# SMI1/KNR4 family protein (Neisseria): nanobody substitutions

The target is a Neisseria protein of the SMI1/KNR4 family, possibly one domain of it, and the binder is a nanobody. Residues are numbered sequentially along each chain.

Target sequence: MWYEKFDFLSREAPASDEDLACFFQTADKNIGDEGICALAQAFPEAGVMEKFAATGLRLPDYFYIPEEMGQLWRYALSGEIEGNGREFGYFSPKDVVEFYFSYEFWFYAPHFLPVAFDGGGIFYAYDFRQPDDLRIVLADSGFYGEKEGEYTLAGKTLAEVLSREPD

Starting nanobody, the first reference: QVKLEESGGGLVQAGGSLRLSCAASGRTDSIFTMGWFRQTPGKERELVAAILLNTGIIHYADSVKGRFTISRDNAKSTVYLQMNSLKPEDTAVYYCAARGGYDGRIYWGPGTQVTVSS

Every structure and every change in binding on this page is computed, not measured.

## L52S

Taken on its own, L52S is predicted to disfavor binding. The reference stays as it is.

Position 52 is in CDR2 of the nanobody. Neither the leucine nor the serine version gives a pose reliable enough to say which target residues the side chain meets. Serine is smaller and polar where leucine is greasy, so a loss of hydrophobic surface may be the cause, but no contact is available to confirm it.

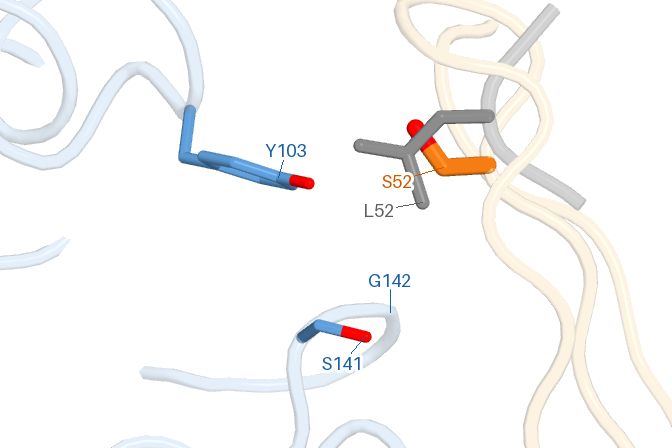
Close-up of L52S, with the old side chain in gray, the new one in orange and target residues Y103, S141 and G142 in blue. These views use one predicted model apiece and draw its polar contacts as dashes; the discussion ignores those that don't recur across predictions.

## G35R

As for G35R, the binder ends up binding worse, according to the prediction. The substitution is not carried forward.

G35 is in CDR1 and has no side chain. Arginine puts a long, positively charged one in its place. The modelled poses are too uncertain to show what either residue does at the interface. The likeliest reading is that this spot has little room for a large charged group.

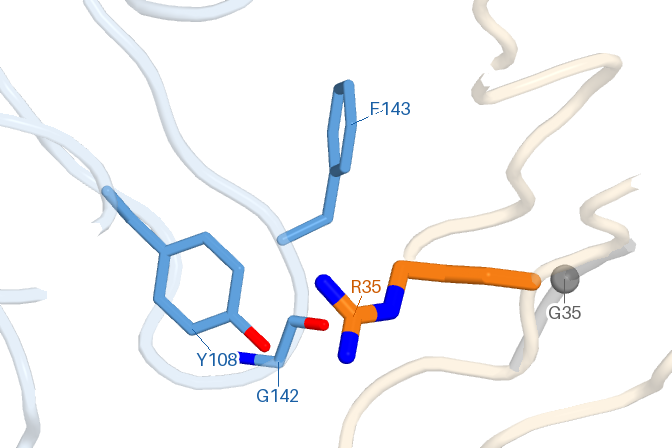
Close-up of G35R, with the old binder laid onto the new pose and target residues Y108, G142 and F143 drawn.

## F32L/T33I/T55Y

Predicted binding to the target after F32L/T33I/T55Y is reduced, tentatively. The reference is kept.

Two of these positions are in CDR1 and the third, 55, is in CDR2. F32L trades an aromatic ring for an aliphatic chain, T33I trades a small polar residue for a larger greasy one, and T55Y adds a bulky ring. With no trustworthy pose before or after, the contacts cannot explain the result. Because the three changes arrive together, the loss cannot be pinned on any one of them.

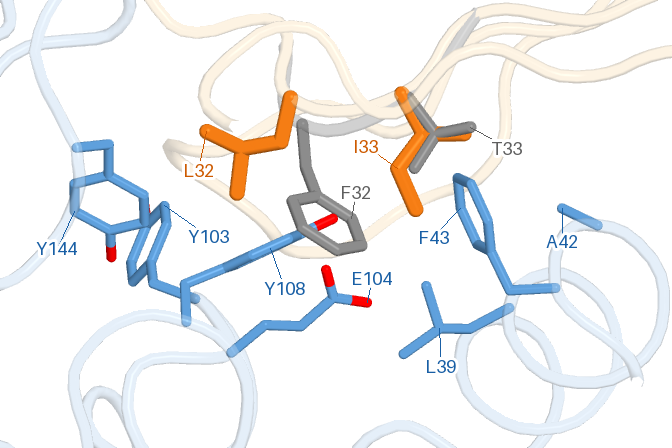
Close-up of F32L and T33I, with the old binder laid onto the new pose and target residues L39, A42, F43, Y103, E104, Y108 and Y144 drawn.

## G100L

Once G100L is made, the binder is expected to grip the target more loosely than the reference does. Glycine stays at this position.

G100 is in CDR3. Leucine adds a sizeable hydrophobic side chain where there was none, and it also makes the loop's backbone less flexible. No contact can be read with confidence for either residue. Added bulk is a plausible reason for the loss, though the model does not show what it would collide with.

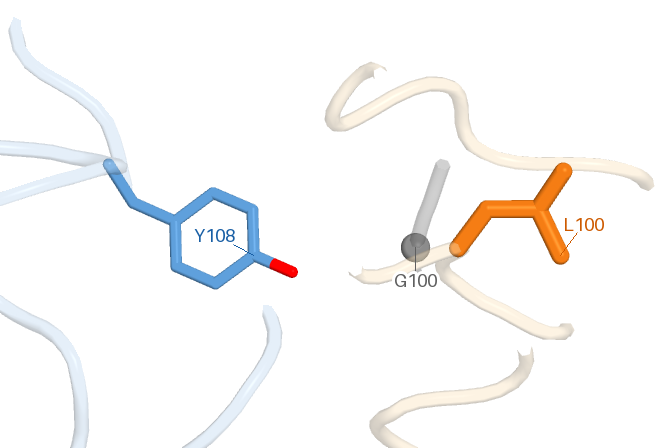
Close-up of G100L beside target residue Y108.

## I106P

Taken on its own, I106P appears to disfavor binding in the prediction. The reference does not change.

I106 is near the end of CDR3. Proline keeps some hydrophobic character but loses isoleucine's branched chain, and its ring locks part of the backbone. The interface is not resolved well enough in either version to compare contacts. A stiffer, reshaped loop may be what costs affinity here, which would be an effect of the backbone more than of a single lost contact.

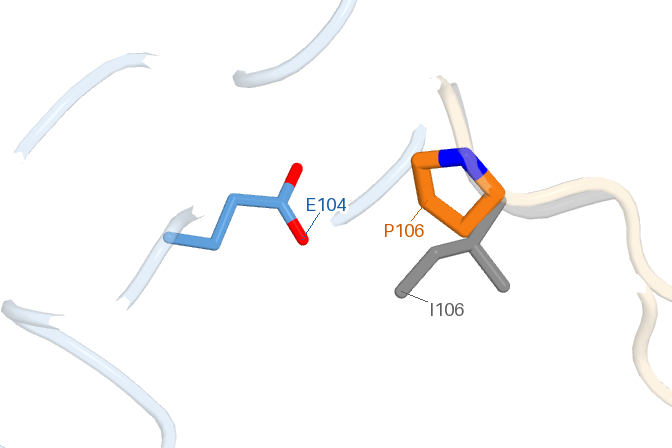
Close-up of I106P, with the old binder laid onto the new pose and target residue E104 drawn.

## H59T/A98Y/G101R

As for H59T/A98Y/G101R, the binder ends up binding worse, as far as the model can tell. None of the three is kept.

H59T, in CDR2, replaces an aromatic ring that can hydrogen-bond with a much smaller polar side chain. The other two are in CDR3, and both add size: a tyrosine in place of alanine, and a long positive arginine in place of glycine. The poses remain too uncertain to assign partners on the target. The combination may simply crowd CDR3, but nothing here separates that from the loss of the histidine.

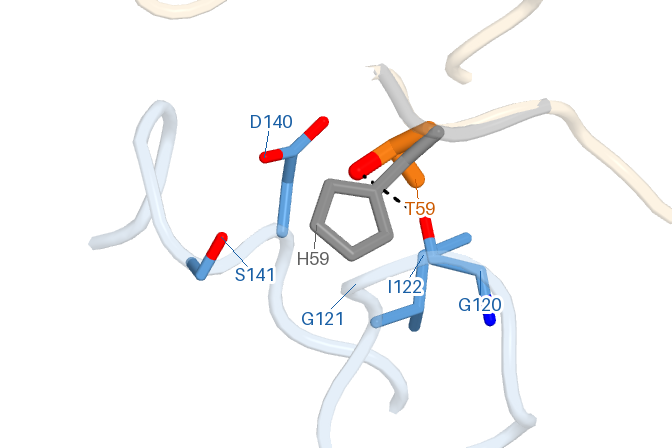
Close-up of H59T, with the old binder laid onto the new pose and target residues G120, G121, I122, D140 and S141 drawn.

## D29R/F32K/Y102F

Modelled binding to the target after D29R/F32K/Y102F is reduced, tentatively. The reference carries on unchanged.

In CDR1, D29R reverses a charge and F32K swaps an aromatic ring for a flexible charged chain. In CDR3, Y102F removes only a hydroxyl group. No dependable contacts exist for any of the three, before or after. Losing the ring at 32 is one possible cause, but the variant does not isolate it.

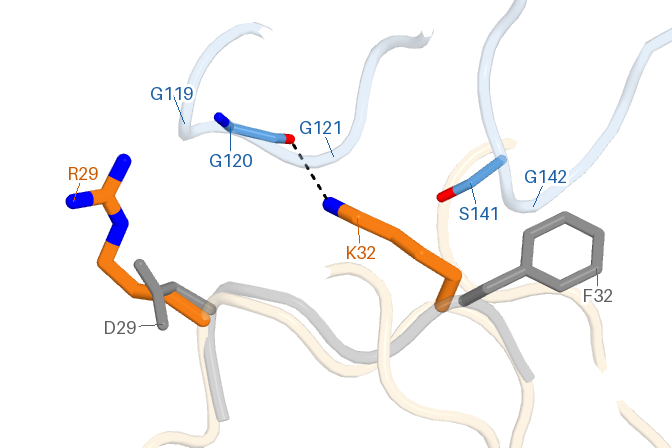
Close-up of F32K and D29R, with the old binder laid onto the new pose and target residues G119, G120, G121, S141 and G142 drawn.

## M34L/I57T/G104K

Once M34L/I57T/G104K is made, the binder is predicted to grip the target more tightly than the reference does. All three substitutions are carried forward, and this variant becomes the reference.

The contacts of the old residues cannot be read, but those of the new ones can. In CDR1, L34 makes only slight contact with target F143. In CDR2, T57 hydrogen-bonds to target Y103, which isoleucine's side chain could not do. In CDR3, K104 lies against target F107, where glycine had no side chain to offer. The new polar contact may help, but the gain belongs to the group.

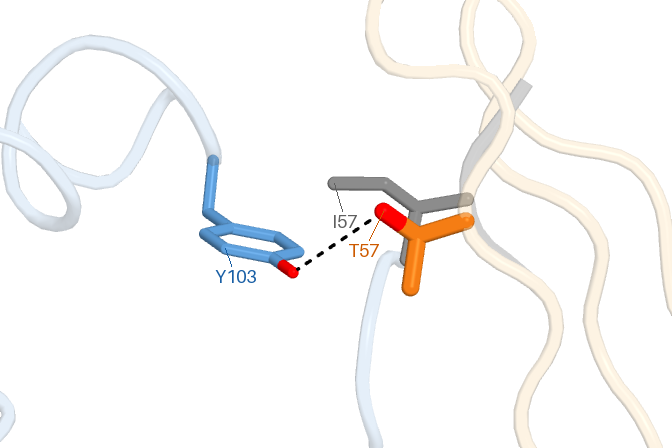
Close-up of I57T beside target residue Y103.

## A97T/R99S/I106V

Taken together, A97T/R99S/I106V appears to disfavor binding strongly in the prediction. The reference is retained.

All three positions are in CDR3. In the reference, A97 and I106 both pack against target F143. R99 packs against Y108 and F143, and its side chain hydrogen-bonds to the backbone of Y144. The variant has no reliable pose, so none of these contacts can be counted on. Serine is far shorter than arginine and carries no charge, so it probably cannot replace what R99 does. How much the two smaller changes add is unknown.

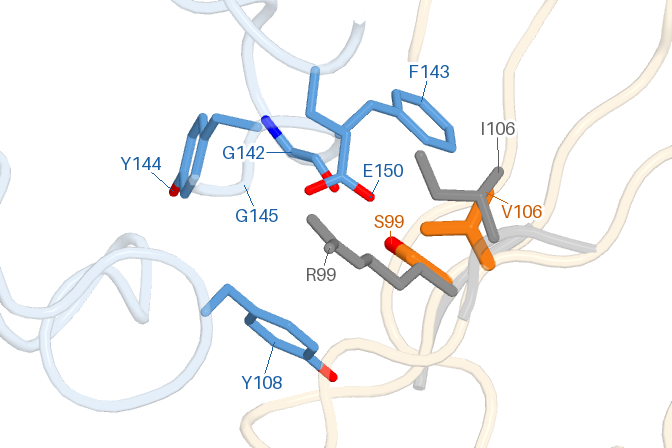
Close-up of R99S and I106V, with the variant laid onto the earlier design's pose and target residues Y108, G142, F143, Y144, G145 and E150 drawn.

## F32Y/G101D/Y102F

As for F32Y/G101D/Y102F, the binder ends up binding much worse, by prediction. The reference stays in place.

In the reference, F32 of CDR1 packs among target residues Y103, E104, Y108 and G142. In CDR3, G101 only grazes Y108, while Y102 lies against W106 and F107. None of these contacts can be read with confidence in the variant. F32Y and Y102F each move a single hydroxyl on or off a ring, whereas G101D introduces a negative charge. That charge may be the most disruptive element, but the three are not tested apart.

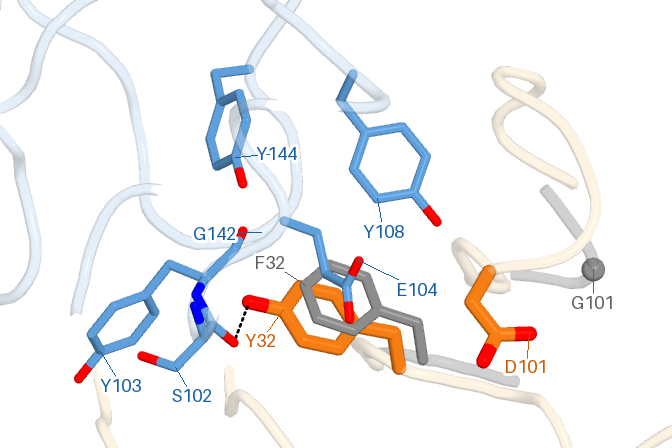
Close-up of F32Y and G101D, with target residues S102, Y103, E104, Y108, G142 and Y144 drawn.

## T55L

Predicted binding to the target after T55L is much improved, tentatively. The substitution is carried forward, giving a new reference.

T55, in CDR2, has only a light touch on target Y103. L55 packs firmly against both S102 and Y103. Nearby, H59 now packs on Y103 and hydrogen-bonds to S141, while T57 loses its hydrogen bond to Y103. Leucine's larger hydrophobic side chain probably suits the tyrosine's face better than threonine's. As this is a single substitution, the predicted gain can be credited to it, including the shifts it causes in its neighbors.

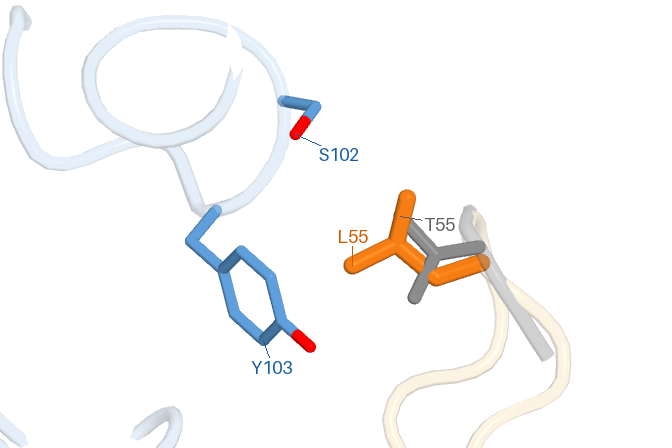
Close-up of T55L beside target residues S102 and Y103.

## T33A/L53I/Y102E

Once T33A/L53I/Y102E is made, the binder is expected to grip the target far more loosely than the reference does. The three are dropped.

A33 packs on target G142 and F143 just as T33 does, and position 53 has no steady contact with either residue. The visible change is at Y102 in CDR3. Tyrosine packs against target T55, E104, W106 and F107, while E102 makes only a faint contact with F43. Elsewhere, F32 comes away from Y103, L47 from F143, and N54 loses its hydrogen bond to the backbone of S102. Glutamate has no aromatic ring to fill the tyrosine's place, a likely contributor, though the trio is not dissected.

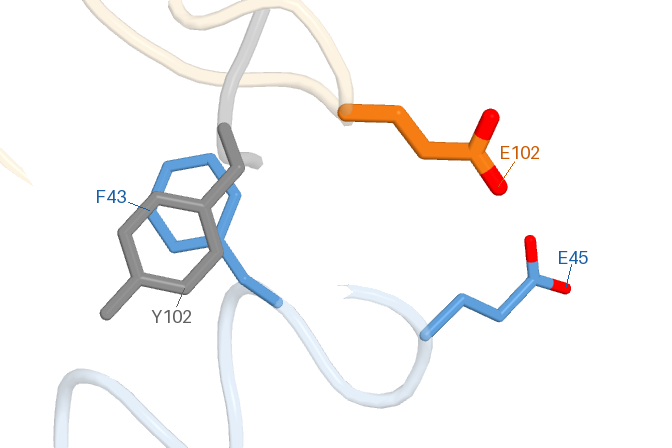
Close-up of Y102E, with the old binder laid onto the new pose and target residues F43 and E45 drawn.

## L55V/R99K/G101L

Taken together, L55V/R99K/G101L appears to disfavor binding strongly, in the model's estimate. The reference is unchanged.

V55 still packs on target Y103 but no longer on S102, as might be expected of a shorter side chain. K99 keeps every contact of R99: packing on Y108 and F143, and the side-chain hydrogen bond to the backbone of Y144. L101 adds only a glancing contact with E104. H59 stops packing on Y103 and F117, and L47 leaves G121, while A50, L52 and T57 gain contacts with F143, S141 and Y103 respectively. This mixed picture does not account for so large a predicted loss.

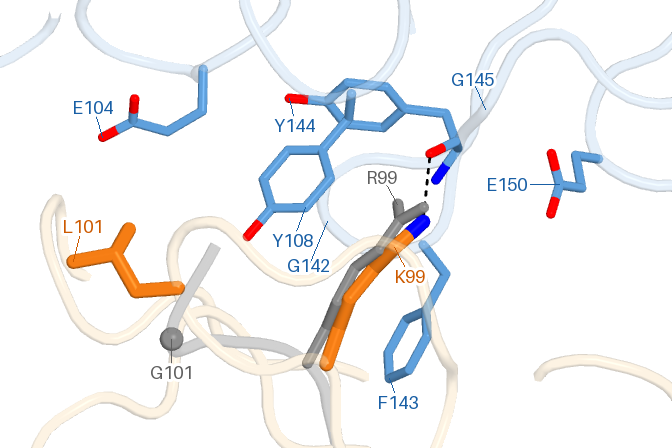
Close-up of R99K and G101L, with target residues E104, Y108, G142, F143, Y144, G145 and E150 drawn.

## T33A/L52I/G100S

As for T33A/L52I/G100S, the binder ends up binding better, in the prediction. All three are carried forward into a new reference.

A33 keeps the packing of T33 on target G142 and F143. I52, in CDR2, still packs on Y103 and now reaches S141 too. S100, in CDR3, grazes Y108 just as glycine does. Around them, K104 gains packing on Y108, L47 leaves F143, and H59 exchanges its hydrogen bond to S141 for one to Y103. Isoleucine keeps position 52 hydrophobic, which may matter, but the contacts do not show which of the three brings the gain.

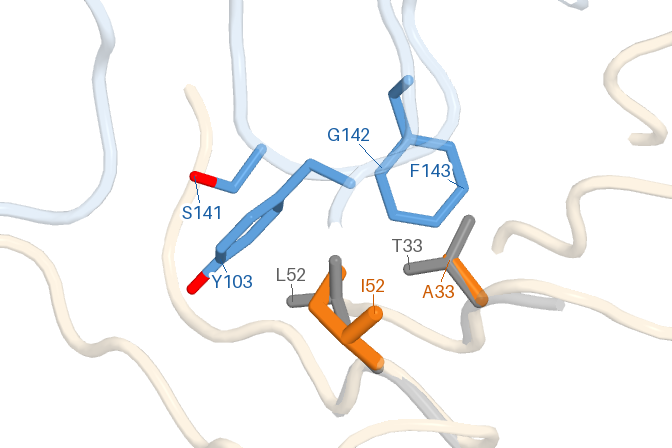
Close-up of L52I and T33A, with the old binder laid onto the new pose and target residues Y103, S141, G142 and F143 drawn.

## G35E

Predicted binding to the target after G35E is much reduced, tentatively. Glycine remains in the reference.

G35, in CDR1, makes only marginal contact with target F143. E35 packs on Y103 and hydrogen-bonds to it, yet the whole binder settles into a different pose. A large charged side chain probably does not fit here without displacing the rest of the interface, so the new hydrogen bond is no sign of a better one.

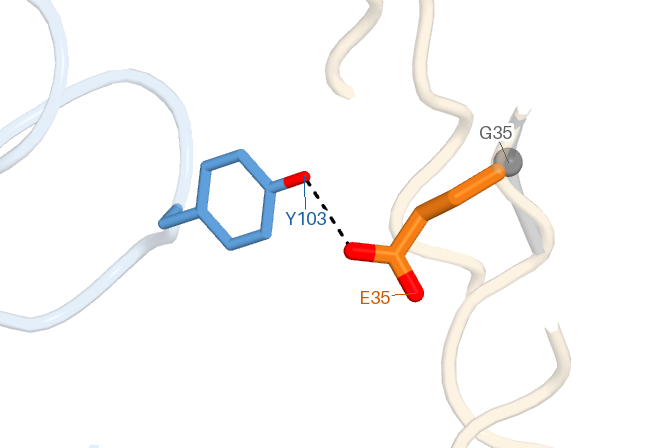
Close-up of G35E, with the old binder laid onto the new pose and target residue Y103 drawn.

## G101S

Once G101S is made, the binder is predicted to grip the target about as tightly as the reference does. The substitution is not adopted.

G101 sits in CDR3 at the edge of the contact, lightly touching target F107 and Y108. S101 does the same. Serine adds little bulk and no charge, which fits a neutral result at a position that contributes little.

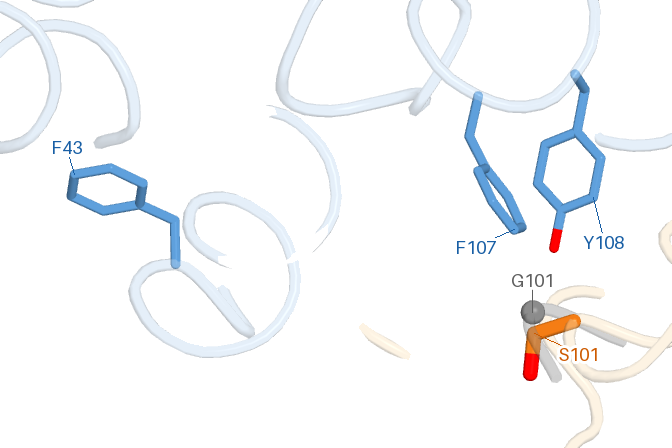
Close-up of G101S beside target residues F43, F107 and Y108.

## Resulting design

The best design overall is the T33A/L52I/G100S variant, which also carries M34L/I57T/G104K and T55L. It is predicted to bind far better than the starting nanobody, and its modelled interface is confident.

Final sequence: QVKLEESGGGLVQAGGSLRLSCAASGRTDSIFALGWFRQTPGKERELVAAIILNLGTIHYADSVKGRFTISRDNAKSTVYLQMNSLKPEDTAVYYCAARSGYDKRIYWGPGTQVTVSS

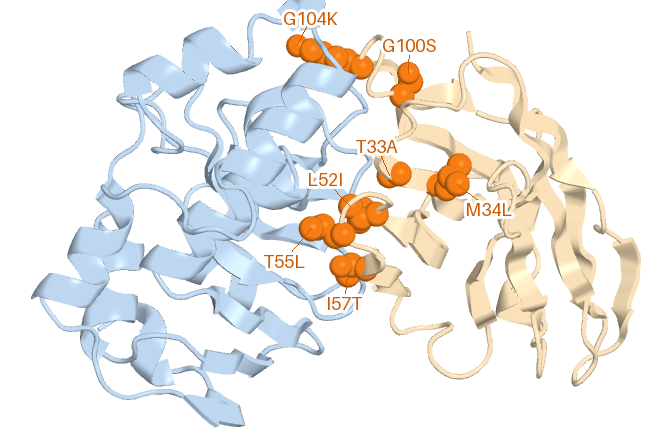
The whole final complex, with the target in pale blue, the binder in pale orange and the side chains that differ from the start shown as orange spheres.

## What this target wants from a binder

The predictions favor a largely hydrophobic and aromatic surface, set against target Y103, F107, Y108 and F143, with a few polar contacts around it.

CDR2 offers the clearest lesson. Position 55 favors leucine, which packs on S102 and Y103, and the gain over threonine is isolated. Position 52 favors an aliphatic residue: serine alone is predicted to be worse, while isoleucine appears in a better group. H59 and N54 add hydrogen bonds, to Y103 and E104 respectively.

In CDR1, F32 packs among Y103, E104, Y108 and G142. Leucine, lysine and tyrosine there appear only in losing groups, so keeping phenylalanine is prudent but not proven. Position 33 keeps its contacts as threonine or alanine. Position 35 should stay glycine, since both arginine and glutamate are predicted to hurt on their own.

In CDR3, A97, R99 and I106 gather around F143, and R99 also hydrogen-bonds to the backbone of Y144. Proline at 106 is unfavorable by itself, while the changes tried at 97 and 99 were never tested alone. K104 packs on F107 and Y108, though its benefit is not separated from that of its companions. Position 100 accepts serine within a better group but not leucine alone, and position 101 tolerates serine.

The things to avoid are bulk or charge at position 35, a polar residue at 52, and a rigid proline at 106. A new hydrogen bond is worth little if the pose has to shift to make it.